User: Which surface does this minibinder cover on its target, an ArnR1-like winged helix-turn-helix domain-containing protein from Methanotrichaceae?

Target: MMEELIGFVMGNKHRIKVLEIIESKGPQPAEKIAKFGRLTATVVGRALEEVAGKGLLREKGGVWEFTDLGVELSKELKKRA

Starting binder: MKIFKALRKIGYSDKEARRILRYLKKNGIKEDKSLLQFLEFLAASKQKLSPEEILENYKILKRFESQ

Predicted complex (target, then binder):
């Protein structure tokens, strides 16, 4: 459910950060996400895989982007602000 | 009172919850609806974070919400 996905994201700063970067800058390769977030490649890779495993992001053509579910989650986060 | 109750739902003792609230206040976090909603999501997902993790995650989330 959406609430559980939101809790999953909120529970880890790296999950929040990768989503925030893609929301702010659009689809990005993992290397750029690491650079923007001042994170290691390993930390970014793990966060991306975790979030993708929940269906919020996908890798397409070398960049990471929101799925439709990820867009819905992003809208929910902004709406609750 | 609602925010304290949310921390108790996450699994903090009374003493731990008071310490977390003092820590958040010291770091400029207001006890408002936004903080309450954040803590309720953590409680629903059963995620017991350290005070530092609560502060860091909340700050990053606020940046997300401002976009």

Expert: It covers a mostly helical surface formed by target residues between E3 and S24 and between S74 and A81. Nonpolar M10, I16 and L77 lie among charged side chains there, facing the binder's third and fourth helices. All structures and outcomes here are computed predictions about the interface, not measurements. Each mutant is built on and compared with the incumbent, the best design so far.

User: What does R63K do?

Expert: Computed binding is essentially unchanged. Arginine and lysine both put a positive charge on helix 4 near target K17, so the starting design remains the incumbent.

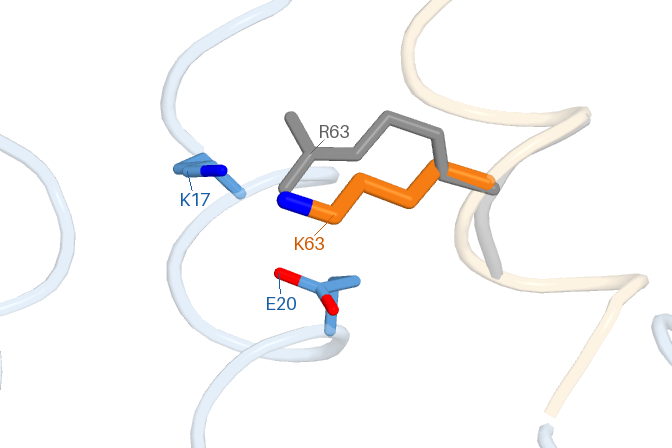
R63K is shown near target K17 and E20, with the old side chain gray, the new one orange and target residues blue. In every panel, a dashed line is a polar contact in that particular model; the discussion ignores those that don't recur across predictions.

User: How about I60L/E65I?

Expert: Computed binding goes up, making this mutant the incumbent. Both helix 4 positions keep their target partners: K13, I16 and K17 for position 60, and A81 for position 65. Isoleucine may suit that alanine better than a charged glutamate does, but neither substitution is isolated.

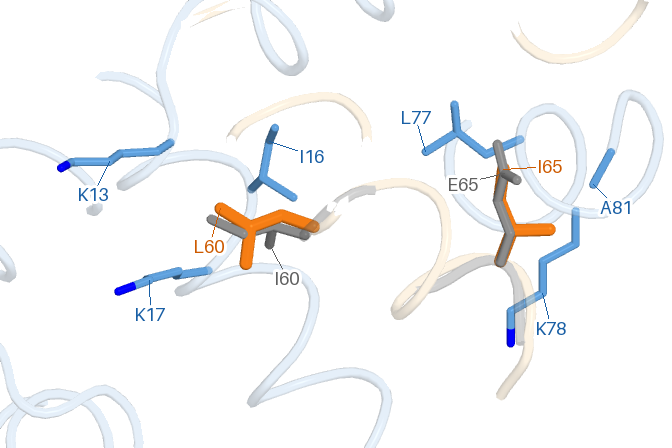
I60L/E65I is shown with target K13, I16, K17 and A81.

User: And L60W?

Expert: This mutant is expected to be a weaker binder, so leucine stays. Tryptophan still meets target I16 and K17 but loses K13, and binder Q67 loses a hydrogen bond to target S24. The bulky ring may fit this patch less well.

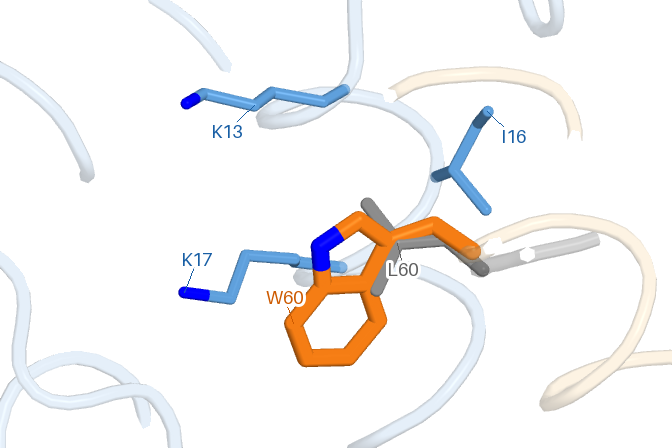
L60W appears beside target K13, I16 and K17.

User: What happens with Q37D/N57T?

Expert: Computed binding goes down sharply, and neither substitution is kept. In the incumbent, Q37 on helix 3 rests against target R80, while N57 on helix 4 hydrogen-bonds to the backbone of target M10 and touches K13 and I16. The mutant cannot be placed reliably. Disrupting that hydrogen bond is a plausible cause, though Q37D may contribute.

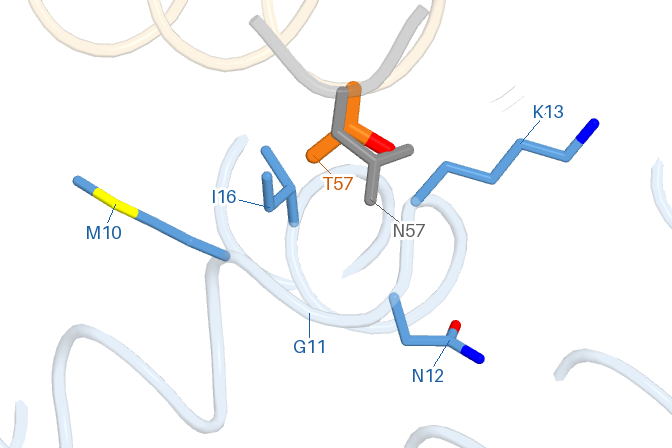
N57T is shown with target M10, K13 and I16.

User: What about Q47R/F64V?

Expert: A far weaker binder is expected, and the incumbent stands. Its loop residue Q47 hydrogen-bonds to the backbone of target G7, and its F64 on helix 4 spans target E20, E23, S74, L77 and K78. The mutant's position on the target is uncertain. Valine is probably too small for that span, but the arginine could also matter.

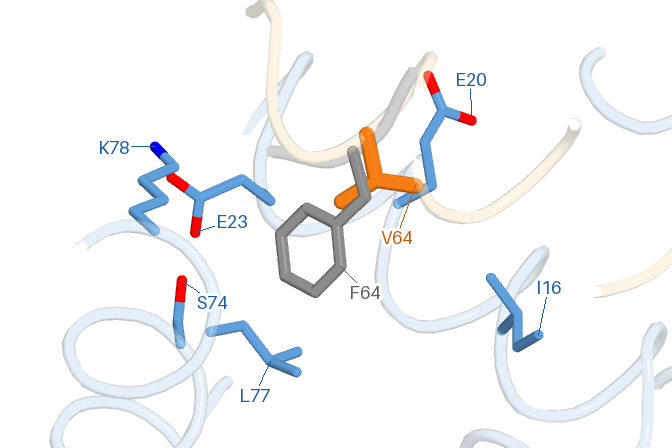
F64V appears among target E20, E23, S74, L77 and K78.

User: How does L60E fare?

Expert: Computed binding holds about level, so leucine remains. Glutamate gives up target K13, keeps I16 and forms a salt bridge with K17, while approaching negatively charged E20. The new attraction may offset the lost packing and the repulsion.

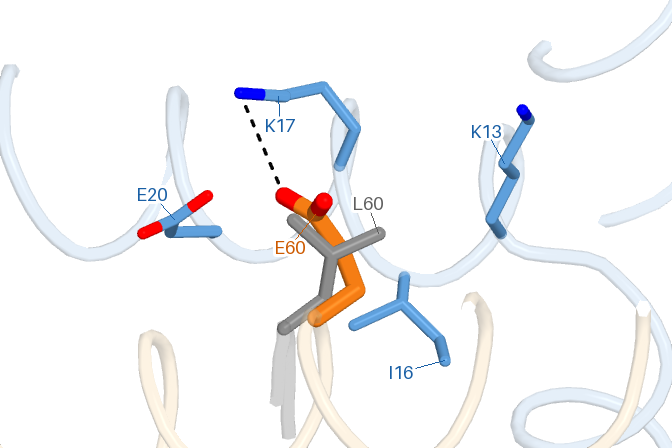
L60E is shown with target K13, I16, K17 and E20.

User: And S45Q/I65E?

Expert: Computed binding goes down a long way, and the pair is dropped. On helix 3, serine touches target G7, whereas glutamine also reaches E4. Binder position 65 still meets target A81. Glutamine may crowd the target helix, or glutamate may suit its nonpolar neighbor poorly, but the contacts alone do not explain so large a fall.

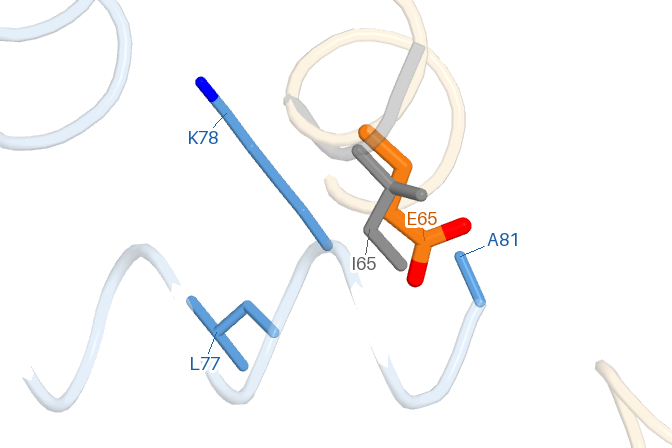
I65E appears beside target L77, K78 and A81.

User: What does Q37K do?

Expert: It makes little difference to computed binding and is not adopted. Glutamine lies against target R80, which the like-charged lysine only grazes, suggesting that this contact matters little.

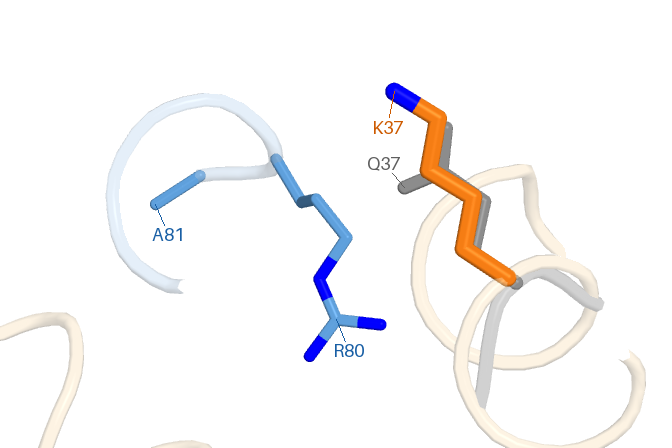
Q37K is shown near target R80 and A81.

User: How about S45A?

Expert: This mutant is expected to be a stronger binder and becomes the incumbent. Like serine, alanine sits against target G7, and its methyl group may suit close packing on glycine better than a polar side chain does. Binder A44 and Q47 gain contacts with target E3 and G11, respectively. Meanwhile, binder Q47 loses its hydrogen bond to target G7, and binder F64 leaves target S74.

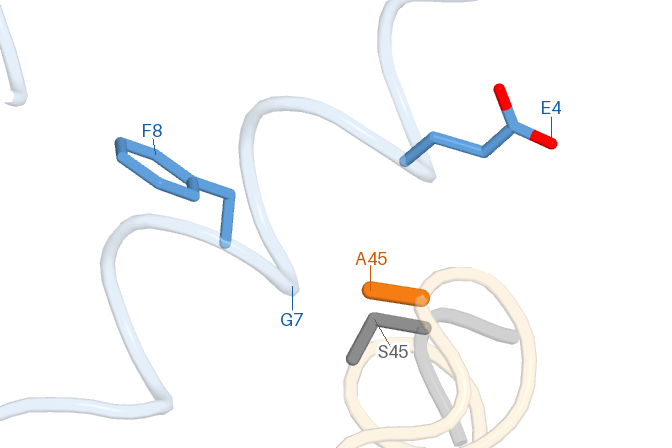
S45A appears with target E4, G7 and F8.

User: What happens with F64L?

Expert: Computed binding goes down, so phenylalanine stays. Leucine retains target E20 and E23 but no longer reaches L77. The larger ring seems to help bridge the two target segments.

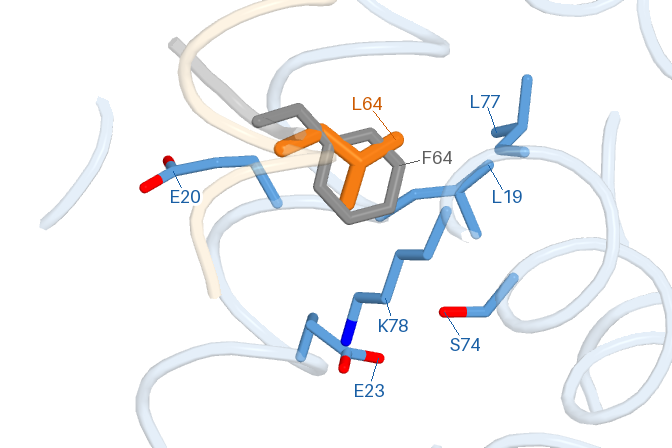
F64L is shown among target L19, E20, E23 and L77.

User: And L60V?

Expert: The prediction is a weaker binder, leaving the incumbent in place. Valine keeps target I16 and K17 but loses K13, and binder E56 also loses its salt bridge to that lysine. Tryptophan, glutamate and valine all give up target K13, and perhaps only glutamate compensates, through its charge.

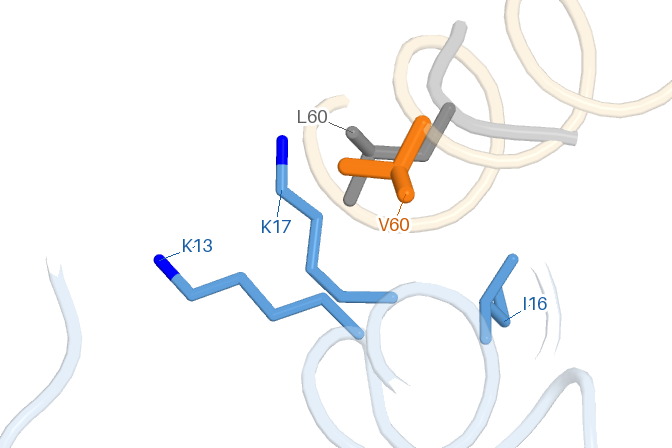
L60V appears beside target K13, I16 and K17.

User: What about L42G?

Expert: With glycine, computed binding goes down, and the substitution is discarded. Leucine on helix 3 presses against target M10, which glycine scarcely reaches. The cost probably comes from lost hydrophobic packing, possibly with a less stable helix.

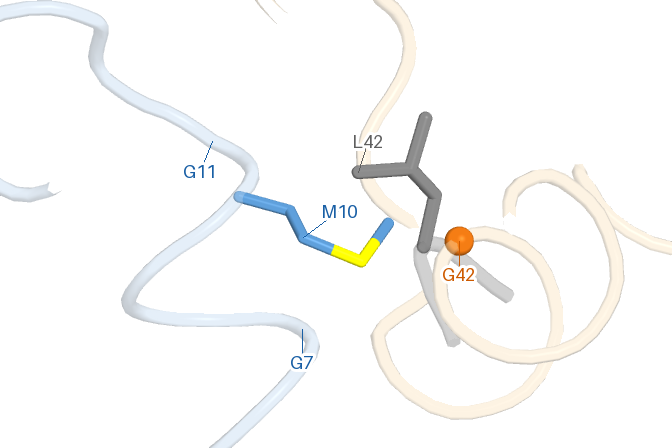
L42G is shown with target G7, M10 and G11.

User: How does Q47H/R63N fare?

Expert: It is expected to be a weaker binder and is not carried forward. Histidine keeps the loop's contact with target G11 and adds a hydrogen bond to the G7 backbone. At binder position 63, arginine forms a salt bridge with target E20 in the incumbent, while asparagine finds no lasting partner. That loss may outweigh the new bond, though the two effects cannot be separated.

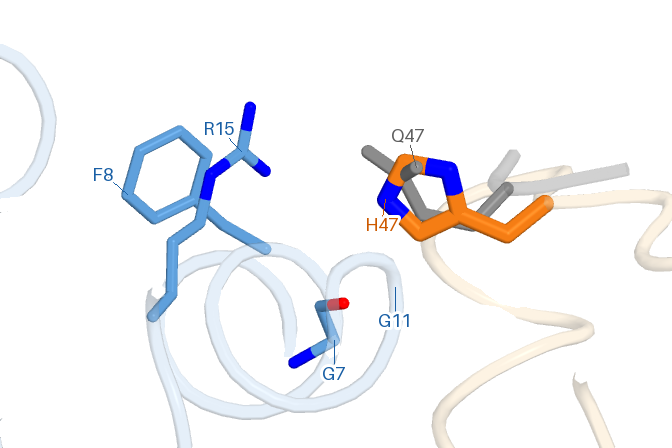
Q47H appears near target G7, F8, G11 and R15.

User: And L61Y/I65V?

Expert: Computed binding goes up by a large margin, giving a new incumbent. On helix 4, tyrosine keeps leucine's target partners, M10 and L77, while valine touches target L77 as well as A81. Binder F41 trades target M10 for L77, and binder R63 and F64 add packing against target E20 and L19, respectively. A closer fit around target L77 may explain the gain, but the credit belongs to the pair.

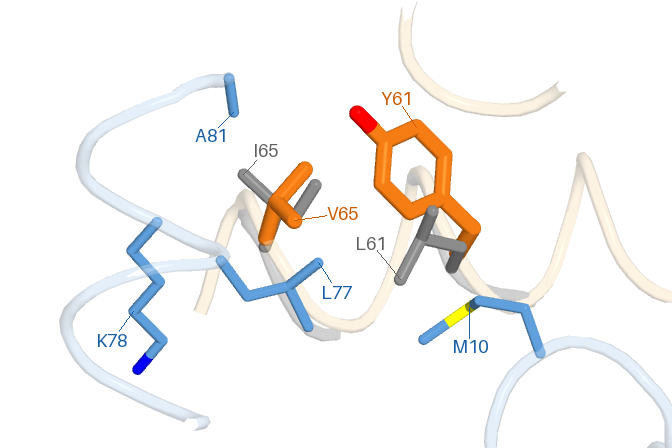
L61Y/I65V is shown with target M10, L77, K78 and A81.

User: What does F41Y do?

Expert: Computed binding barely moves, so phenylalanine remains. Either ring on helix 3 covers target E3, I6 and L77, although tyrosine loses R80. The added hydroxyl appears to be tolerated without helping.

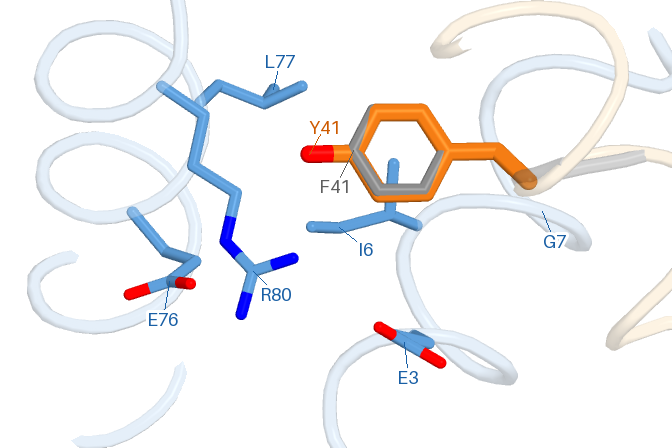
F41Y appears among target E3, I6, L77 and R80.

User: How about N57F/F64D?

Expert: This mutant is expected to be a much weaker binder, and the incumbent holds. No dependable bound arrangement emerges, so its contacts are unknown. Phenylalanine cannot make asparagine's side-chain hydrogen bond to target M10. Aspartate replaces a ring that touches target L19, E20, E23, L77 and K78, and the two glutamates could repel it. Either substitution, or both, may be responsible.

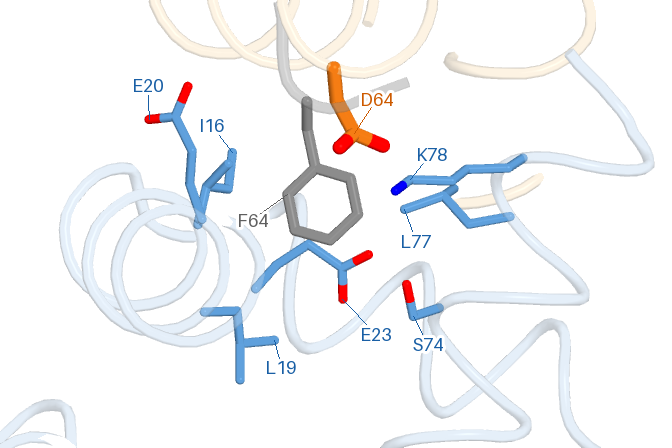
F64D, laid onto the earlier design's pose, is shown with target L19, E20, E23, L77 and K78.

User: What happens with Q37E/A45G?

Expert: Computed binding stays about the same, and neither substitution is adopted. Glutamate only brushes target R80, and glycine loosens alanine's contact with target E4 and G7. Binder A44 and Q47 pick up target E4 and F8, respectively, while binder F41 and V65 lose target L77 and A81. These shifts may roughly cancel.

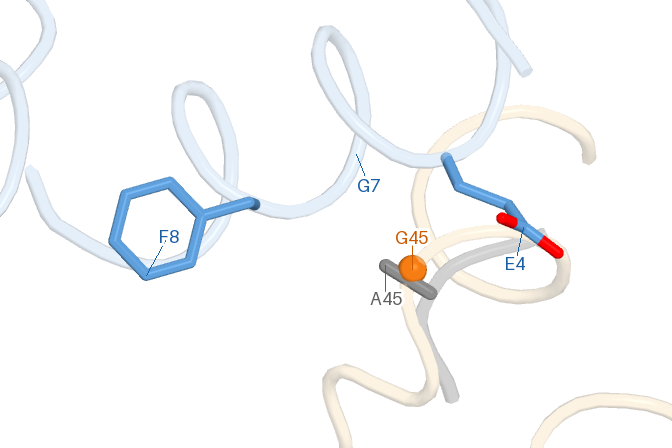
A45G appears beside target E4, G7 and F8.

User: Which design ranks highest overall?

Expert: The one carrying S45A/I60L/L61Y/E65V relative to the start. It is expected to be a far stronger binder than the starting design, and its interface is predicted with confidence.

Final binder: MKIFKALRKIGYSDKEARRILRYLKKNGIKEDKSLLQFLEFLAAAKQKLSPEEILENYKLYKRFVSQ

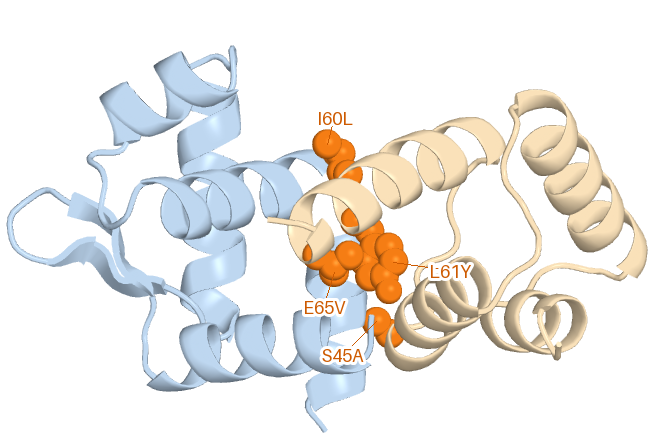
The whole final complex shows the target in pale blue, the binder in pale orange and side chains that differ from the start as orange spheres.

User: What does this target want from a binder?

Expert: The predictions favor nonpolar and aromatic packing around target M10 and L77, supplied by binder F38, F41 and L42 and by the Y61 and V65 pair. They also favor phenylalanine at binder position 64, bridging both target segments, and a small residue such as alanine at 45, facing target G7. Leucine at 60 suits target K13, I16 and K17, although glutamate does about as well.

Polar contacts that look worth keeping link binder N57 to the target M10 backbone, binder E56 to target K13 and binder R63 to target E20, though none is tested in isolation. Binder position 37 appears more forgiving.

On the binder, the predictions disfavor glycine at 42, tryptophan or valine at 60 and leucine at 64. Paired substitutions also argue, less directly, against replacing N57, putting valine or aspartate at 64, or combining glutamine at 45 with glutamate at 65.